The target is the flagellar protein FliT from Chitinimonas sp. BJB300.

Target sequence: MAVSDTRLSDYTHLLELTQALLALARAEAWDTLLDAIPAQQAAMAATLRGNDALSNCPADIRAALTALIKQIDTANREVLERVTAWRTQVSAILEEINATRQNGKRISRAYGG

Starting nanobody, numbered sequentially along the chain: EVQLVESGGGLVQPGGSLRLSCAASDYISSFLYVGWYRQAPGKGREFVAAIFRAGLTVYADSVKGRFTISRDNSKNTVYLQMNSLRAEDTAVYYCAAEGEDGSGDLYWGQGTQVTVSS

The two are predicted to dock like this:
Amino acid sequence: MAVSDTRLSDYTHLLELTQALLALARAEAWDTLLDAIPAQQAAMAATLRGNDALSNCPADIRAALTALIKQIDTANREVLERVTAWRTQVSAILEEINATRQNGKRISRAYGG
Amino acid sequence: EVQLVESGGGLVQPGGSLRLSCAASDYISSFLYVGWYRQAPGKGREFVAAIFRAGLTVYADSVKGRFTISRDNSKNTVYLQMNSLRAEDTAVYYCAAEGEDGSGDLYWGQGTQVTVSS
């Protein structure tokens, strides 16, 4: 198999996995997204491992790979934004719960609890 | 022309730490990603870690938990913090970057030697 065909296949597969993460983030399917992250990270590392041989690819193929990695980067940005927003919302909810529980503990301690 | 200059390599005992730096001649934020590769004597070049423009980081399994890649845009530099170093980490470490100009070119630095020996 030619190096350029392998590289295109690797980048295309990585884009598909990254787009799947994005779909999960948009659906707010957080548990499923967390389960899928290791496979996408492994594919990313494997794809970048092959960049040592990139000079062996024709220039038009290298440009196509750049376009793919740009799409991957854009999708990753939106995944990170959505995950960050979710974590912020969860943190705010947990802080409210903790404040309610602490107030309840203060009242209990004051009256013999 | 983009130039990447690595520094911070040296001789260290097993269990020690080093921090590598990759300084760029162009804005580091203009690259799609910046990564580190390494080459041990008699072996092919191996991916180590990368940081994407959006902030996503990626690591090879062999370095996860020991190495941390980071970026300081104000200093135009990417760092590789290497902790718990082992003899197998001995290599020349190369910084590499991919621009977003559509050329498909991957820019490489000259390399910095890291030697871990007891």
């Amino acid at each position: 198999m030619a190096v350029s065909d392998t590289r295109l296949s690797d980048y295309t597969h990585l884009l598909e996995l990254t787009q799947a993460l994005l779909a999960l983030a948009r659906a707010e399917a957080w548990d499923t997204l967390l389960d899928a992250i290791p496979a996408q990270q492994a594919a990313m590392a494997a794809t970048l491992r092959g960049n040592d041989a990139l000079s062996n690819c024709p220039a038009d193929i290298r440009a196509a790979l750049t376009a793919l990695i740009k799409q991957i980067d854009t999708a990753n940005r939106e995944v990170l934004e959505r995950v960050t927003a979710w974590r912020t919302q969860v943190s705010a909810i947990l802080e409210e719960i903790n404040a309610t529980r602490q107030n309840g503990k203060r009242i209990s301690r004051a009256y013999g609890g | 022309e983009v130039q990447l200059v690595e520094s911070g390599g040296g001789l260290v005992q097993p269990g020690g730490s080093l921090r590598l730096s990759c300084a760029a001649s162009d804005y580091i934020s203009s690259f799609l990603y910046v990564g580190w590769y390494r080459q041990a004597p008699g072996k092919g070049r191996e991916f180590v870690a990368a940081i994407f423009r959006a902030g996503l980081t990626v690591y090879a399994d062999s370095v996860k938990g020991r190495f941390t890649i980071s970026r300081d845009n104000s200093k135009n530099t990417v760092y590789l913090q290497m902790n718990s170093l082992r003899a197998e980490d001995t290599a020349v470490y190369y910084c590499a970057a991919e621009g977003e100009d559509g050329s498909g070119d991957l820019y490489w630095g000259q390399g910095t030697q890291v030697t871990v020996s007891s």

All structures and outcomes here are computed predictions, and none has been tested by experiment.

The first mutant is G55M+L106A. Binder Gly55, in CDR2, grazes target Leu80, while Leu106, in CDR3, rests against target Asn51 and Leu54. Predicted binding is much weaker, and the starting design remains the running best. No reliable pose emerges. Alanine may be too short to preserve the leucine's packing, or methionine may strain a turn suited to glycine.

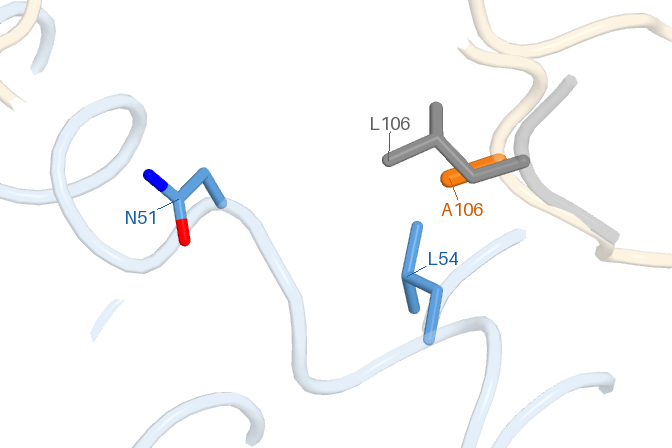
L106A beside target Asn51 and Leu54, with the old side chain in gray, the new one in orange and target residues in blue. These views use one predicted model apiece and draw its polar contacts as dashes; the discussion ignores those that don't recur across predictions.

R53K+A54S alters neighboring CDR2 residues. Arg53 forms a salt bridge with target Asp73 but lies near the like charge of target Arg77, against which Ala54 packs. The modelled interface improves greatly, and both replacements enter the running best. The backbones of Lys53 and Ser54 now hydrogen-bond to Asp73, and the serine adds a side-chain bond to it while touching target Asn76 and Arg77. These bonds, perhaps with reduced repulsion, seem to outweigh losing the salt bridge and binder Tyr33's contact with target Ile69, although neither replacement can be credited alone.

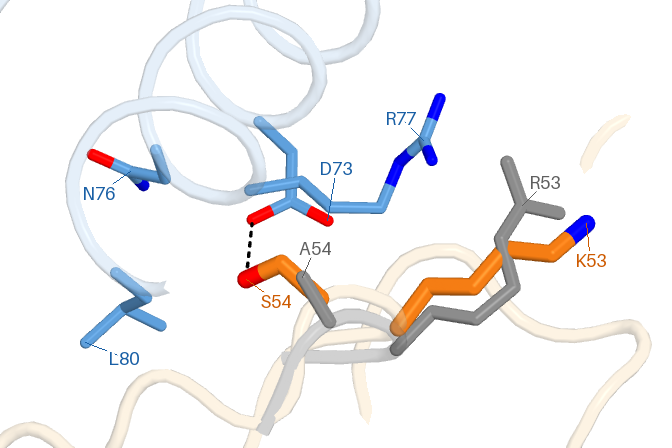
R53K+A54S with target Asp73, Asn76, Arg77 and Leu80.

In Y33V+S103K, the original CDR1 tyrosine lies against target Leu48 and hydrogen-bonds to target Asn51, while the CDR3 serine skims target Arg62 and Ala63. The pair is computed to be highly unfavorable, and the binder cannot be placed with confidence. Valine lacks the tyrosine's reach and hydroxyl, and lysine could be repelled by Arg62.

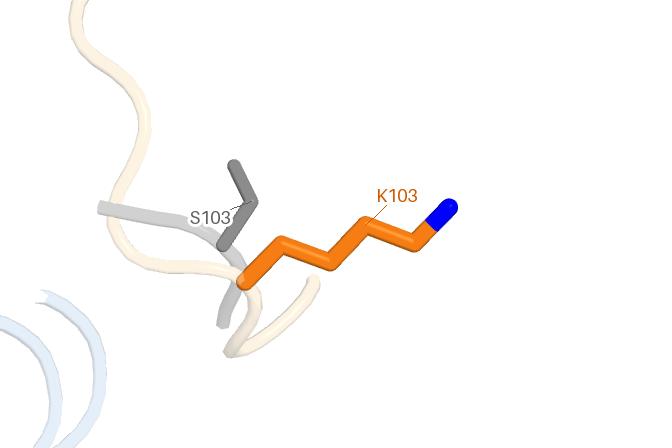
S103K, with no target residue near enough to be drawn.

S54P+G104F replaces the serine bonded to target Asp73 and a CDR3 glycine in slight contact with target Leu54, Arg62 and Thr66. This mutant underperforms badly in silico, yielding no dependable complex. Proline has neither an amide hydrogen nor a hydroxyl to offer Asp73, and a phenyl ring may not fit at position 104.

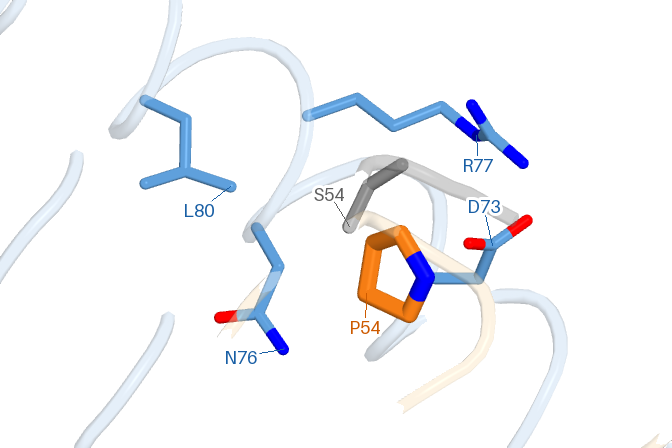
S54P with target Asp73, Asn76, Arg77 and Leu80.

L56M+E100S spans CDR2 and CDR3. Leu56 sits against target Asn76 and Leu80, and the backbone of Glu100 hydrogen-bonds to target Lys70. Predicted binding is far weaker than for the running best, and the new contacts are uncertain. Serine could in principle keep a backbone bond, so the cost may lie in losing negative charge near Lys70 or the leucine's particular shape.

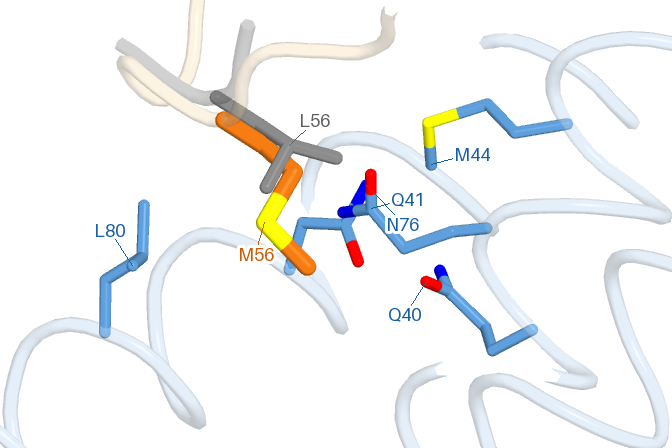
L56M among target Gln40, Gln41, Met44, Asn76 and Leu80.

L56F+G104S changes the same leucine, beside target Asn76 and Leu80, and the glycine that brushes target Leu54, Arg62 and Thr66. The modelled interface deteriorates. Phe56 keeps the leucine's partners and adds target Met44, Ser104 only grazes Arg62, and binder Leu106 gains contact with target Leu54. However, binder Lys53 loses its backbone bond to target Asp73, and binder Val58 parts from target Leu48. The larger ring may gain its packing by displacing the rest of CDR2, though the serine could also contribute.

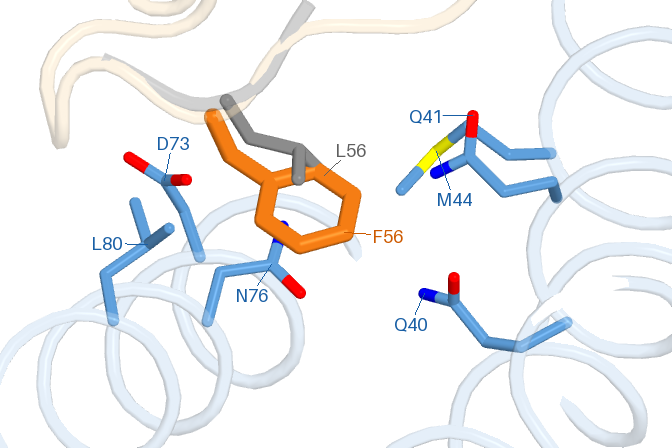
L56F among target Gln40, Gln41, Met44, Asp73, Asn76 and Leu80.

S54E+S103G exchanges two binder serines, the first bonded to target Asp73 and the second at the fringe of target Arg62 and Ala63. The combination is predicted to be strongly deleterious. No trustworthy pose results, but glutamate would put a negative charge beside Asp73 in place of a hydrogen-bond donor, and glycine may loosen CDR3.

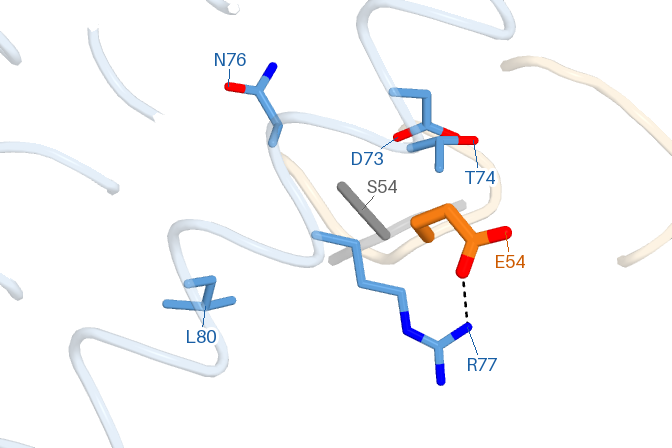
S54E with target Asp73, Thr74, Asn76, Arg77 and Leu80.

L32N+Y33W lies within CDR1, where Leu32 contacts target Ile69 and Lys70, and Tyr33 engages target Leu48 and Asn51. The modelled interface deteriorates sharply, and the binder shifts. Asn32 touches Ile69 and hydrogen-bonds to target Tyr11, while Trp33 keeps Leu48 but makes no bond to Asn51. Binder Ala50, Lys53 and Leu56 gain packing, yet binder Phe47 leaves target Ala45 and Arg49, and binder Phe52 leaves Ile69. The new contacts apparently cannot make up for unseating these aromatic rings.

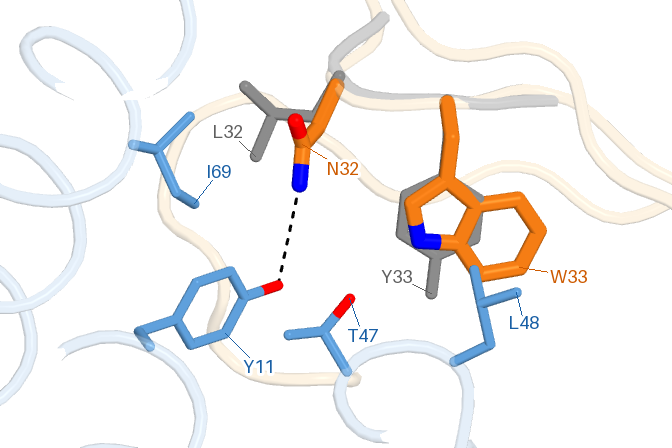
L32N+Y33W with target Tyr11, Thr47, Leu48 and Ile69, the old binder superimposed on the new pose.

L32N+E100D involves two binder residues that meet target Lys70: the leucine through packing that extends to target Ile69, and the glutamate through its backbone. The result is computed to be very unfavorable, with no well-defined binding mode. Asparagine is probably a poor match for the nonpolar surface that leucine covers, and the shorter aspartate may disturb CDR3.

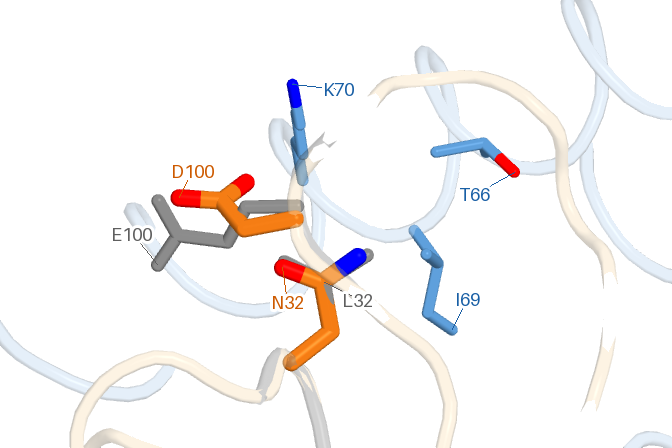
L32N+E100D overlaid on the earlier design's pose, with target Thr66, Ile69 and Lys70.

With Y33D+E100Q, the binder exchanges the tyrosine spanning target Leu48 and Asn51 and the glutamate whose backbone meets target Lys70. Predicted binding is much weaker, and the pose is unresolved. Aspartate would bring a charge to a hydrophobic patch formerly covered by a ring, while glutamine removes a possible attraction to Lys70.

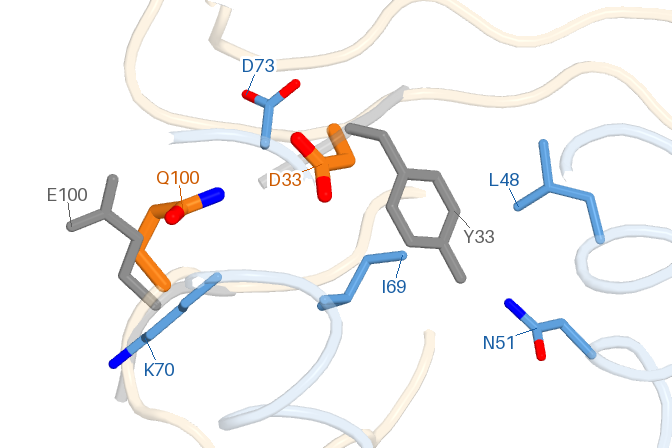
Y33D+E100Q overlaid on the earlier design's pose, with target Leu48, Asn51, Ile69, Lys70 and Asp73.

L32Q+G99A alters the leucine lying on target Ile69 and Lys70 and a CDR3 glycine that just reaches target Thr66. In silico, the mutant underperforms by a wide margin and finds no convincing placement. As with asparagine, a polar amide may suit position 32 poorly, although the added methyl at 99 cannot be ruled out as a cause.

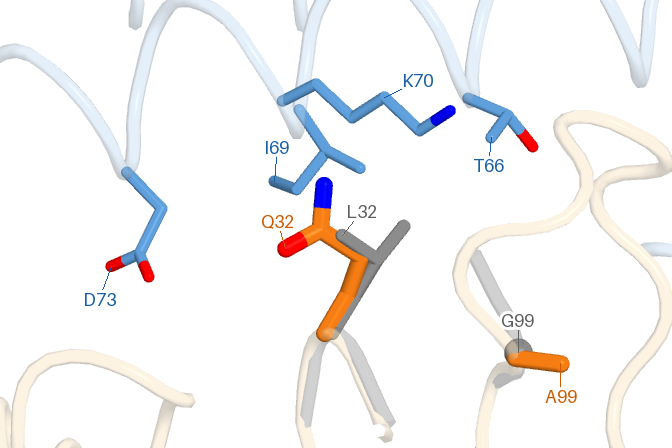
L32Q+G99A overlaid on the earlier design's pose, with target Thr66, Ile69, Lys70 and Asp73.

G99P+E100D changes consecutive CDR3 residues, the glycine grazing target Thr66 and the glutamate bonded through its backbone to target Lys70. Together they are predicted to be severely deleterious. The new contacts cannot be assigned, but proline restricts the backbone and aspartate draws the charge closer to it, so either could reshape the loop.

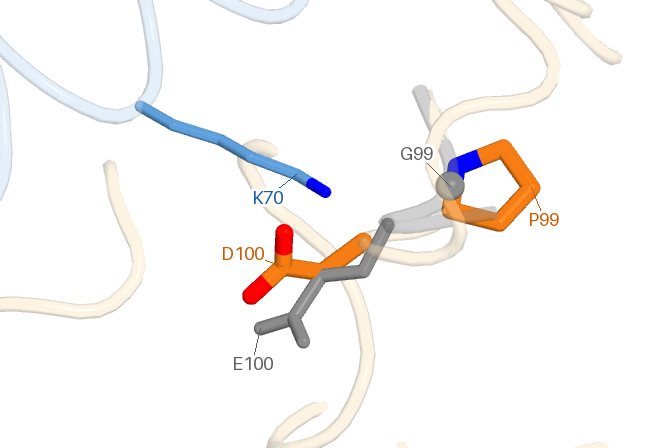
G99P+E100D overlaid on the earlier design's pose, with target Lys70.

In L56V+V58D, both positions belong to CDR2: Leu56 covers target Asn76 and Leu80, and Val58 nestles among target Met44, Ala45 and Leu48. The pair is computed to be highly unfavorable and gives no credible pose. Burying aspartate in that nonpolar patch would probably be costly, and valine at 56 may fall short of the leucine's partners.

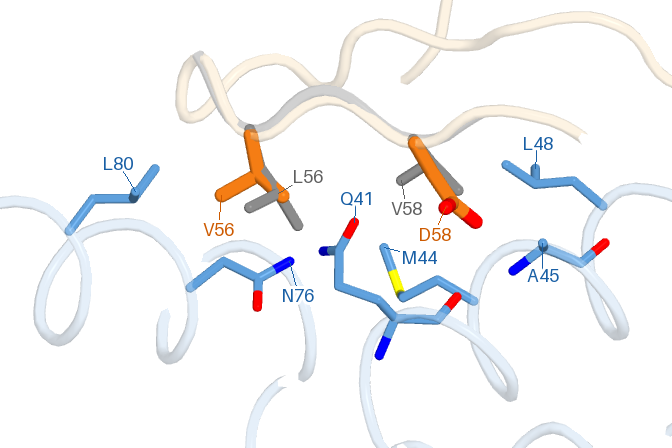
L56V+V58D overlaid on the earlier design's pose, with target Gln41, Met44, Ala45, Leu48, Asn76 and Leu80.

E100N+S103D moves a negative charge along CDR3, from the residue whose backbone bonds to target Lys70 to one that skims target Arg62 and Ala63. Predicted binding is far weaker, with no reliable geometry to inspect. Aspartate should suit a nearby arginine, which casts more suspicion on the replacement at 100.

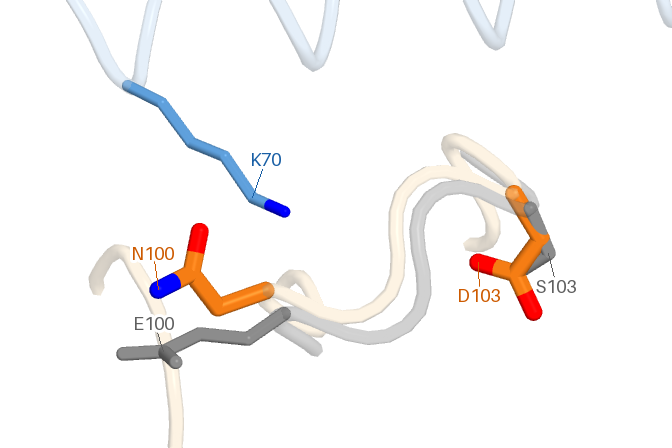
E100N+S103D overlaid on the earlier design's pose, with target Lys70.

Y59K+E100D replaces a CDR2 tyrosine in marginal contact with target Ala45, along with the glutamate next to target Lys70. This mutant greatly underperforms the running best in silico, and its placement is uncertain. The old contacts explain little. E100D has now fared poorly with three different partners, suggesting, without proving, that charge alone is insufficient there.

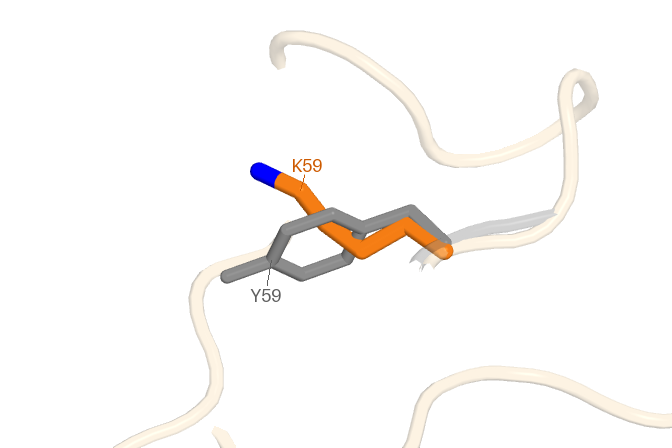
Y59K overlaid on the earlier design's pose, with no target residue near enough to be drawn.

G99S+S103D changes two lightly engaged CDR3 residues, the glycine near target Thr66 and the serine near target Arg62 and Ala63. Predicted binding is stronger, and this mutant becomes the running best. Ser99 makes no persistent target contact, but Asp103 forms a salt bridge and a backbone hydrogen bond with Arg62. Binder Asp105 now touches target Ser55 and bonds to its backbone, and binder Tyr33 regains target Ile69. Charge pairing is a plausible cause, though Ser99 may help shape the loop, and the result for E100N+S103D indicates that any benefit of Asp103 depends on its context.

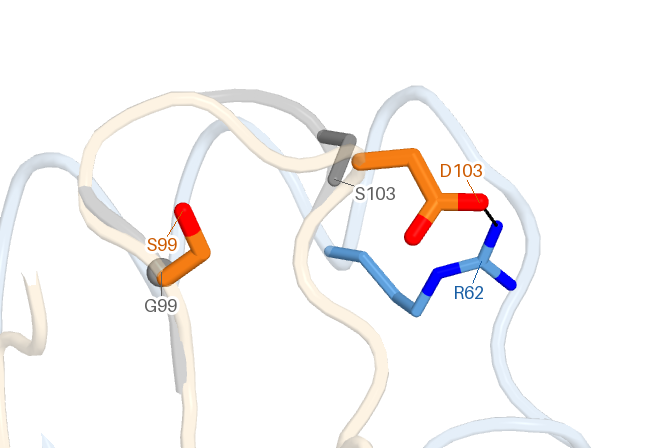
G99S+S103D with target Arg62.

The best design overall carries R53K+A54S+G99S+S103D. Its interface is modelled with confidence, and its predicted binding is much stronger than that of the starting nanobody.

Final sequence: EVQLVESGGGLVQPGGSLRLSCAASDYISSFLYVGWYRQAPGKGREFVAAIFKSGLTVYADSVKGRFTISRDNSKNTVYLQMNSLRAEDTAVYYCAAESEDGDGDLYWGQGTQVTVSS

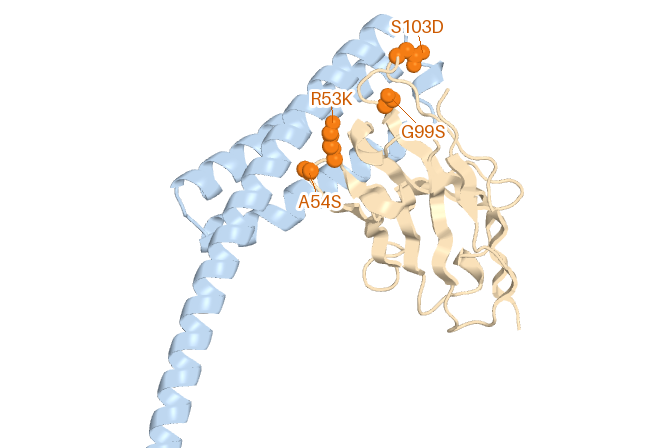
The whole final complex, with the target in pale blue, the binder in pale orange and side chains that differ from the start as orange spheres.

On this largely helical face of FliT, the predictions favor a hydrophobic center with matched polar groups on either side. Binder Tyr33, Phe47, Phe52 and Val58 cover target Met44, Ala45, Leu48 and Ile69, with Tyr33 also bonding to target Asn51. Leucines at binder positions 32, 56 and 106 extend the packing, and framework Tyr37 and Trp108 meet target Asp52. On one side, target Asp73 is best served by the CDR2 backbone, with lysine at 53 and a small hydrogen-bond donor at 54. On the other, acidic CDR3 residues at 98, 103 and 105 engage target Thr66, Arg62 and Ser55, respectively.

The predictions disfavor polar amides at binder position 32, charge at 58, proline or glutamate at 54, lysine at 103, and departures from Tyr33 or Leu56, even larger rings that come with new contacts. They also favor keeping Glu100: every mutant lacking it does far worse, although its bond to target Lys70 is not among the final contacts. Because all replacements come in pairs, each of these single-position preferences remains an inference.